# Designing a minibinder against an archaeal thioesterase-like protein

The target is a fluoroacetyl-CoA-specific thioesterase-like domain-containing protein from Archaea.

Target sequence: MITVGMSAEKVLSVKEEDTAKAWGSGTLPVLATPKMILLVEETAMEAVATELPEGDTTVGTLVDVKHVSASPVGSEVRCRVEVVEVDRARIRFSVSVTDAFGDVGTGVHERFVVHSEKFMAKAQAKLQ

Starting binder sequence: GKYIAIIINFGNRRFEVRISKDRIELIAFRFIKNKKDGSESTVRKRNVVKKIELTKDGTLAFYAENGEIESVKISEIEDVKVELAEDENQ

Folding the sequences together gives this model.
């Protein structure tokens, strides 16, 4: 059962392939915003994964996270998420991303619990 | 406040049983290393424990009010530590 207060933390060492330059989201060799957002989503998905019935997963529905400082190659970036609200299938997380020097990102992320086969069937039906 | 912590390590898991004046809590940890990018995660779940049982097959099982929440086979436990600790943050 997914409950308020469940949390996860994920640490990433920033490499050249994680940078805005490498991802194409900017020109500088600092952690790409989309990679930081992926880190947030991965952390949140992992936080609740073991509580899901077989055949269920979560999908991201809202990312409201401000990227407030740059992290160069070689720095460690730490993402912490905590479940702050559960409303039926909707899960809301608080998000804190930091490095050794302070805040890197802050905000809110939401995911929905879905049945994987039914969700994919509906999504695929758009092509018909 | 002060509490006794029993810390049980096994594989990529850790159970921390916290015994305070008011209740027993289980904090269950799972440690994950992502093979693709080398990132490391810690997943954490906290529950109030109502019952602890050792089954005939050697499984240590923890129960919340609504049923079993976690278990570990005694044969899989790698390390146990007992500490007196203090909870400064809630």
């Amino acid at each position: 059962m997914i409950t308020v207060g469940m949390s996860a933390e994920k640490v990433l060492s920033v490499k050249e392939e994680d940078t805005a330059k490498a991802w194409g989201s900017g020109t500088l060799p600092v952690l790409a915003t989309p990679k930081m957002i992926l880190l947030v989503e991965e952390t949140a998905m992992e936080a609740v994964a073991t509580e899901l019935p077989e055949g269920d997963t979560t999908v991201g529905t809202l990312v409201d996270v401000k990227h407030v400082s740059a992290s160069p190659v070689g720095s460690e970036v730490r993402c912490r998420v905590e479940v702050v609200e559960v409303d039926r299938a909707r899960i809301r997380f608080s998000v804190s991303v930091t490095d050794a020097f302070g805040d890197v990102g802050t905000g809110v992320h939401e995911r929905f619990v879905v049945h994987s086969e039914k969700f994919m069937a509906k999504a695929q039906a758009k092509l018909q | 406040g002060k509490y006794i912590a029993i810390i049980i390590n096994f594989g990529n898991r850790r159970f921390e049983v916290r015994i305070s004046k008011d209740r027993i809590e289980l904090i269950a940890f799972r440690f994950i290393k992502n093979k693709k990018d080398g990132s490391e995660s810690t997943v954490r779940k906290r529950n109030v424990v109502k019952k602890i049982e050792l089954t005939k097959d050697g499984t240590l099982a923890f129960y919340a009010e609504n049923g079993e929440i976690e278990s570990v086979k005694i044969s899989e436990i790698e390390d146990v530590k007992v500490e007196l600790a203090e909870d400064e943050n809630q």

All structures and all shifts in binding described here come from computation, not measurement.

## 1. Ser39, Glu40 and Val43

The first mutant changes the binder's serine 39 to threonine, glutamate 40 to lysine and valine 43 to proline. Predicted affinity decreases, and the changes are dropped. All three lie in the binder's fourth strand, which pairs with a target strand. Originally, Ser39 hydrogen-bonds to target Lys10, the Glu40 backbone pairs with target Val11, and Val43 packs against target Ala8, Glu46 and Ala47. The mutant has no reliable bound structure. Proline may distort the strand, but its effect is not isolated.

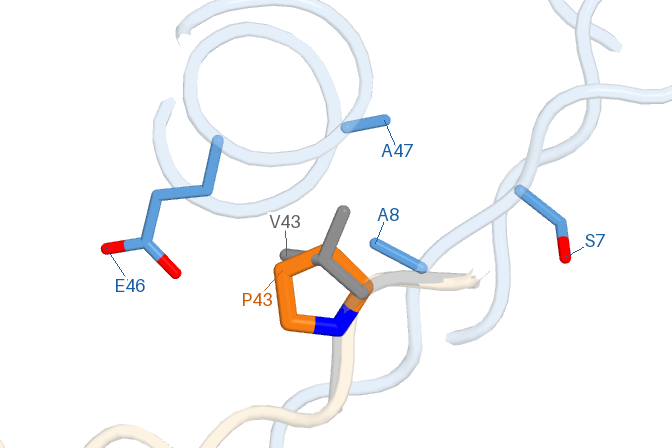
Valine 43 to proline near target Ser7, Ala8, Glu46 and Ala47, with the old side chain gray, the new one orange and target residues blue. In every panel, a dashed line is a polar contact in that particular model; the text follows the consensus of the predictions, so the two can differ.

## 2. Val82

Changing valine 82 to alanine leaves predicted affinity about level, so valine stays. Neither side chain, in the seventh strand, makes lasting contact with the target. Elsewhere, binder Glu70 comes near the like-charged target Glu51, at no evident cost.

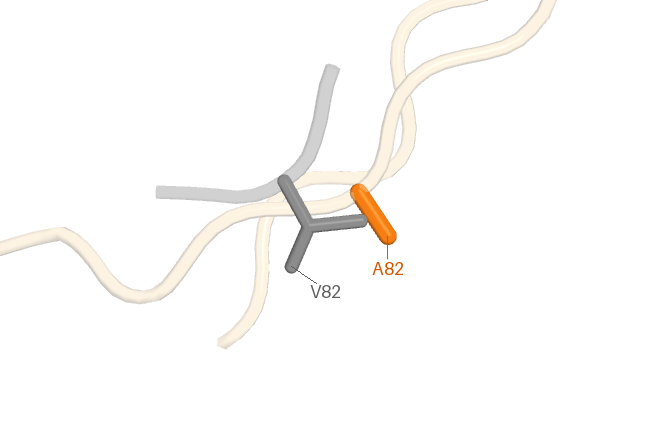
Valine 82 to alanine, with no target residue near enough to draw.

## 3. Arg46

Arginine 46 to proline is expected to enhance affinity, and this mutant becomes the best design so far. The arginine has no persistent target contact, whereas proline packs against target Gly5 and Met6. The position lies just beyond the paired part of the fourth strand, where a rigid ring can plausibly add packing without breaking backbone hydrogen bonds.

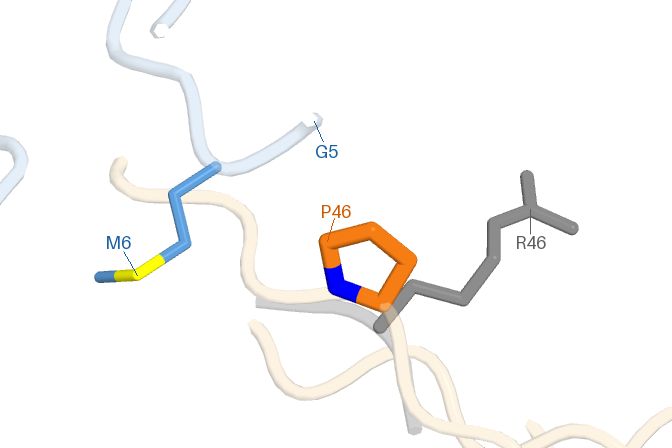
Arginine 46 to proline beside target Gly5 and Met6.

## 4. Lys45

Lysine 45 to alanine is computed to be unfavorable and is not kept. This fourth-strand lysine packs against target Met6 and Glu51 and forms a salt bridge with the latter. Alanine retains only the Met6 contact, suggesting that the reach to Glu51 matters.

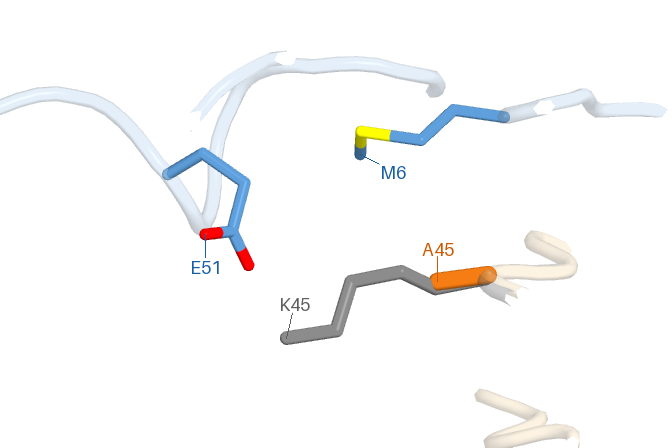
Lysine 45 to alanine near target Met6 and Glu51.

## 5. Ile32, Thr42 and Lys45

With isoleucine 32 changed to threonine, threonine 42 to serine and lysine 45 to glutamate, predicted affinity decreases sharply. In the best design so far, which stands, Ile32 in the third strand packs against target Glu46, and the Thr42 backbone pairs with target Glu9. The mutant cannot be placed with confidence. Reversing the charge at 45 is a plausible cause, though the other changes may contribute.

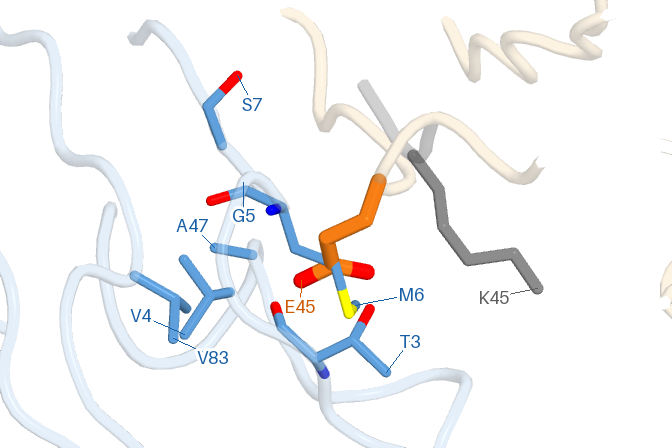
Lysine 45 to glutamate, laid onto the earlier design's pose near target Gly5, Met6, Ser7 and Ala47.

## 6. Lys45

Lysine 45 to glutamate alone is expected to give a weaker binder and is discarded. Glutamate still packs against target Met6 and Glu51, but two neighboring negative charges replace the salt bridge. The loss is smaller than in mutant 5, so the changes at 32 and 42 probably added to that decline.

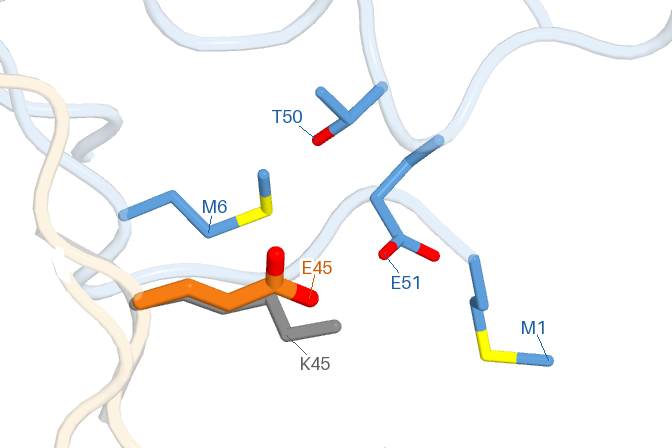
Lysine 45 to glutamate near target Met1, Met6, Thr50 and Glu51.

## 7. Ser41

Serine 41 to glutamate comes out far behind in the prediction, and serine is retained. From the fourth strand, serine hydrogen-bonds to both Lys10 and Glu46 of the target. Glutamate touches more residues and forms a salt bridge with Lys10, but brings negative charge close to Glu46. Binder Ser39 also loses its hydrogen bond to Lys10, and binder Val43 its packing on Glu46. A small hydroxyl group seems better suited to serving two oppositely charged neighbors.

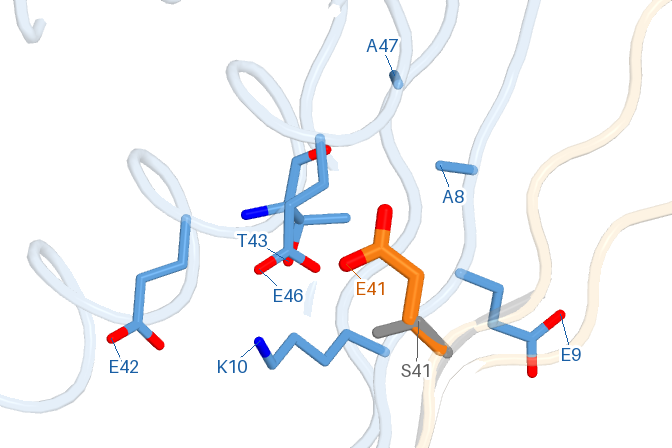
Serine 41 to glutamate among target Ala8, Glu9, Lys10, Thr43 and Glu46.

## 8. Asn34, Glu40, Ser41 and Pro46

This mutant changes asparagine 34 to leucine, glutamate 40 to arginine, serine 41 to arginine and proline 46 to glutamine. It is expected to be a much weaker binder and is set aside. No dependable complex emerges. Asn34 only grazes target Lys10 to begin with, but the changes also remove the hydroxyl at 41 and the proline that packs against target Gly5 and Met6. Either loss could contribute.

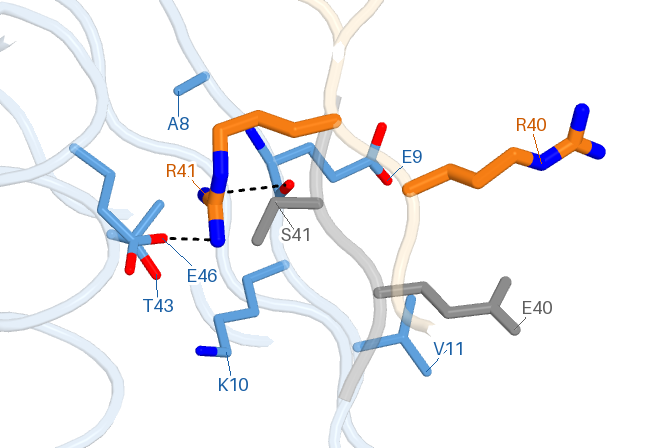
Serine 41 and glutamate 40, each changed to arginine, near target Glu9, Lys10, Val11 and Glu46.

## 9. Lys45

Lysine 45 to valine is expected to reduce affinity, so lysine stays. Like alanine, valine touches target Met6 but not Glu51. All three single replacements give up the salt bridge, which points to positive charge as the important feature.

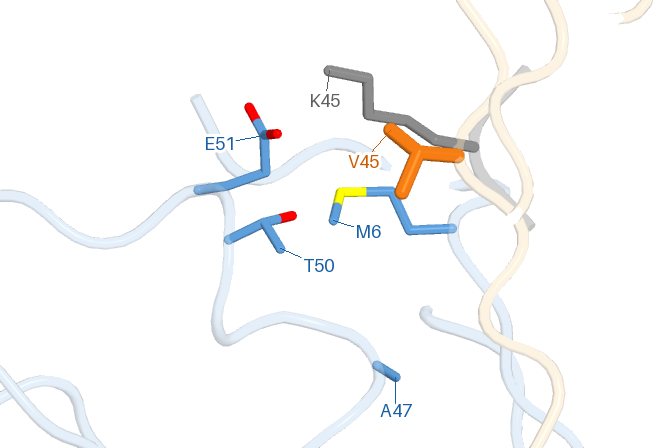
Valine replacing lysine 45 near target Met6, Ala47, Thr50 and Glu51.

## 10. Asn66

Asparagine 66 to methionine makes little difference to predicted affinity and is not adopted. In this binder loop, asparagine brushes target Met1, while methionine packs against it. Added nonpolar contact with a possibly mobile chain end seems to be worth little.

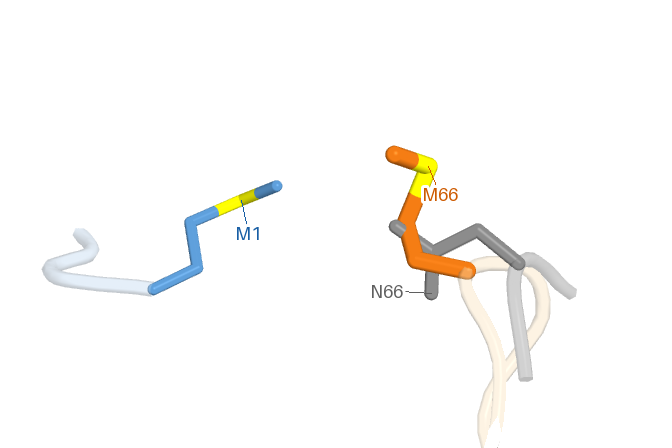
Asparagine 66 to methionine beside target Met1.

## 11. Ile32, Asp37, Arg44 and Lys45

Changing isoleucine 32 to valine, aspartate 37 to glutamine, arginine 44 to leucine and lysine 45 to glutamate is computed to be strongly unfavorable. None is kept. Beforehand, loop residue Asp37 has a backbone hydrogen bond with target Lys15, and the Arg44 backbone pairs with target Ser7. The mutant's position on the target is uncertain, so beyond the known penalty at 45, the loss cannot be apportioned.

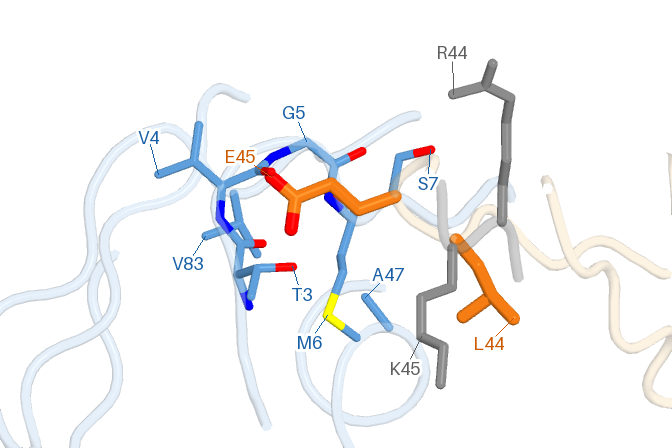
Lysine 45 to glutamate and arginine 44 to leucine, laid onto the earlier design's pose near target Gly5, Met6 and Ser7.

## 12. Arg30, Asp37 and Val43

Predicted affinity decreases steeply when arginine 30 changes to glutamine, aspartate 37 to lysine and valine 43 to tyrosine. The best design so far stands. There, Arg30 in the third strand rests against target Thr50, and Val43 against Glu46 and Ala47 of the same target helix. Tyrosine may be too bulky for this space, but with three changes and no reliable complex, that remains a guess.

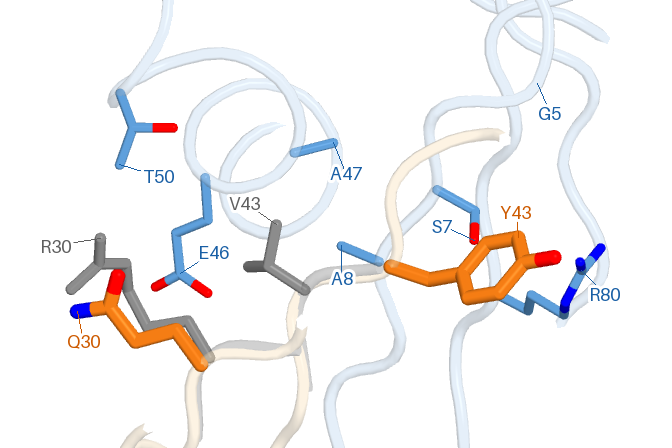
Valine 43 to tyrosine and arginine 30 to glutamine, laid onto the earlier design's pose near target Ala8, Glu46, Ala47 and Thr50.

## 13. Arg30, Ser41, Thr42 and Lys45

Here arginine 30 changes to threonine, serine 41 to proline, threonine 42 to glycine and lysine 45 to glutamate. The combination is expected to reduce affinity greatly and is abandoned. No binding arrangement is well supported. Besides removing the hydroxyl at 41 and the positive charge at 45, it puts two poor strand formers side by side, which may disrupt pairing with target Glu9.

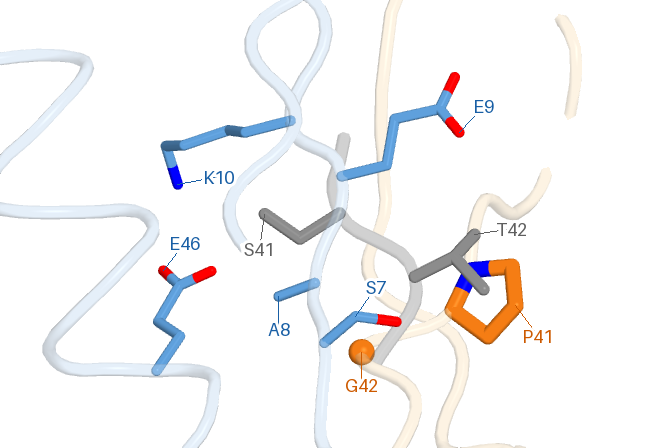
Serine 41 to proline and threonine 42 to glycine, laid onto the earlier design's pose near target Ala8, Glu9, Lys10 and Glu46.

## 14. Asp22, Ser41 and Thr42

With aspartate 22 changed to glutamate, serine 41 to threonine and threonine 42 to isoleucine, predicted affinity increases. This becomes the best design so far. Loop position 22 makes no lasting target contact either way. Thr41 preserves the hydrogen bonds to target Lys10 and Glu46, and packs against Glu46 instead of Lys10. Ile42 keeps the backbone pairing with target Glu9 and adds packing against it.

Both residues are beta-branched and suit a strand, which may help, although no change is tested alone. The gain comes despite the binder losing its Asp37 hydrogen bond to target Lys15, Ser39 packing on Lys10 and Val43 packing on Glu46.

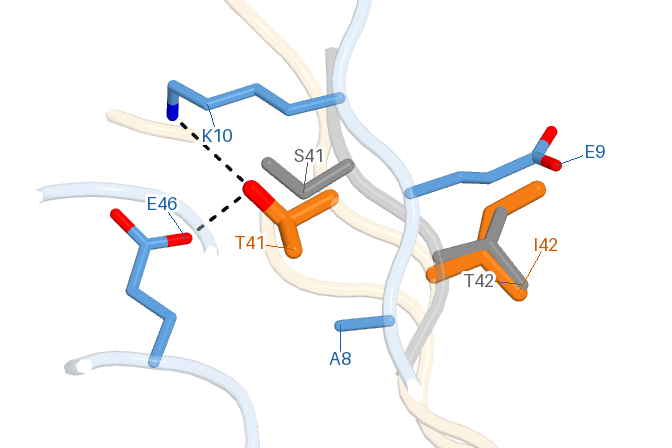
Serine 41 to threonine and threonine 42 to isoleucine beside target Ala8, Glu9, Lys10 and Glu46.

## 15. Ile24, Lys35, Asn47 and Glu70

This mutant changes isoleucine 24 to valine, lysine 35 to glutamate, asparagine 47 to leucine and glutamate 70 to lysine. It comes out ahead in the prediction, and all four changes are carried forward. Only position 70, in the sixth strand, gains a steady contact: a salt bridge to target Glu51. Meanwhile, binder Lys45 gains a hydrogen bond to the backbone of target Met1, and binder Asn66 and Glu68 pack against Met1. A second positive charge at Glu51 is a likely, though unisolated, explanation.

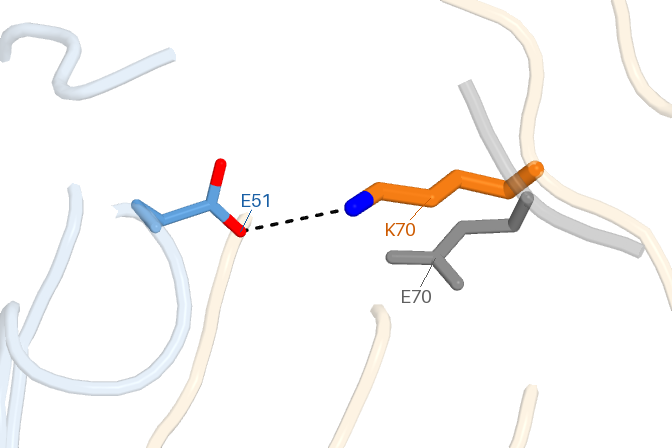
Glutamate 70 to lysine beside target Glu51.

## 16. Glu68

Glutamate 68 to aspartate is computed to be roughly neutral and is not kept. Both side chains, in the sixth strand, pack against target Met1 and hold a negative charge near target Glu51. Binder Asn66 loses its packing on Met1 without evident consequence.

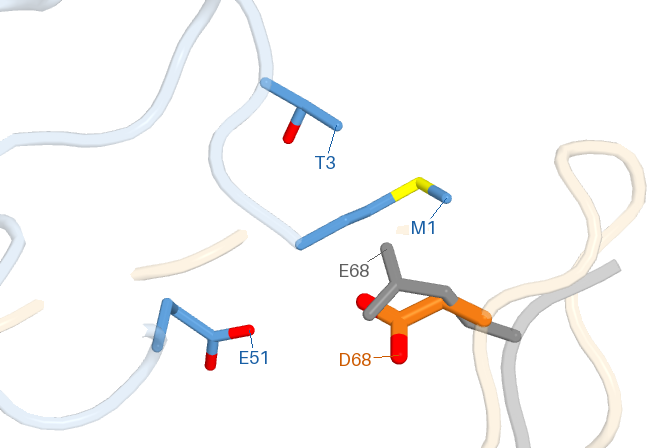
Glutamate 68 to aspartate near target Met1, Thr3 and Glu51.

## 17. Asn34, Lys45 and Asn66

Changing asparagine 34 to aspartate, lysine 45 to glutamate and asparagine 66 to tryptophan is expected to give a far weaker binder, and the mutant is discarded. Position 34 has no steady target contact, and Trp66 packs against target Met1 as asparagine does. Glu45, however, loses both the Met1 hydrogen bond and the salt bridge, and faces the like charge of target Glu51. Binder Glu68 moves away from Met1 and Glu51. Restored contacts from binder Asp37, Ser39 and Glu40 do not compensate. The charge reversal probably explains much of the loss.

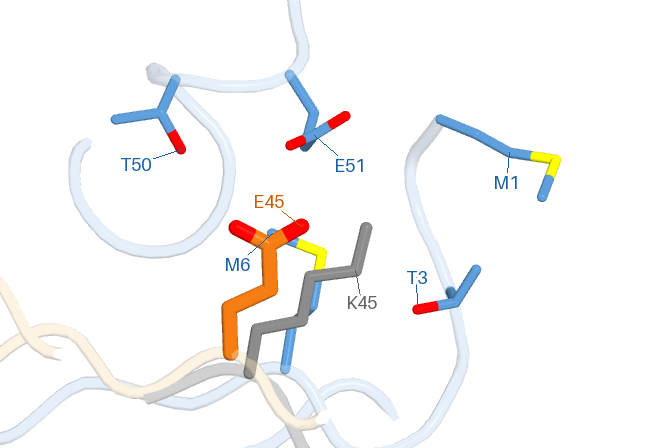
Lysine 45 to glutamate near target Met1, Thr3, Met6, Thr50 and Glu51.

## The resulting design

Mutant 15 is the best overall, combining its own changes with those of mutants 3 and 14. It is expected to be a much stronger binder than the starting design, and its interface is modelled with confidence.

Final binder sequence: GKYIAIIINFGNRRFEVRISKERVELIAFRFIKNEKDGSETIVRKPLVVKKIELTKDGTLAFYAENGEIKSVKISEIEDVKVELAEDENQ

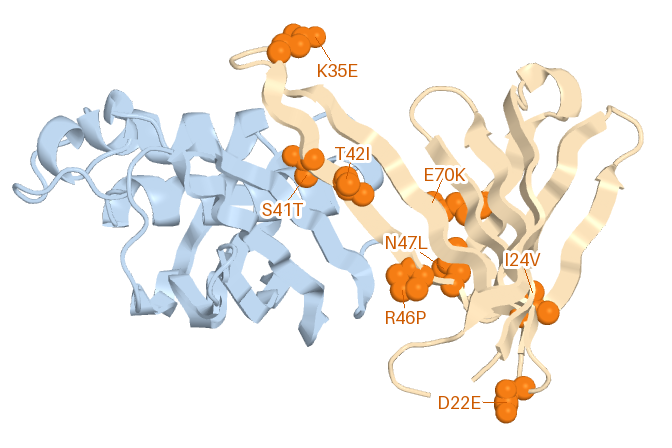
The final complex, with the target pale blue, the binder pale orange and side chains that differ from the start as orange spheres.

## What the predictions favor

The predictions favor a binder strand that pairs with target Ser7 and Glu9 through the backbone at positions 44 and 42. Along it, they favor hydroxyl side chains at 39 and 41 for target Lys10, with 41 also reaching target Glu46. Isoleucine at 42, valine at 43 and proline at 46 supply packing against target Glu9, Ala47 and Gly5, respectively, while binder Arg30 rests on target Thr50.

Target Glu51 is best met with positive charge, clearly from binder Lys45 and probably from Lys70 too. The contacts of positions 66 and 68 with target Met1 appear more forgiving.

The clearest things to avoid are an acidic or short nonpolar residue at 45 and glutamate at 41. Proline or glycine at 41 to 43, and bulky residues at 41 or 43, are also suspect, although that evidence comes only from combined changes.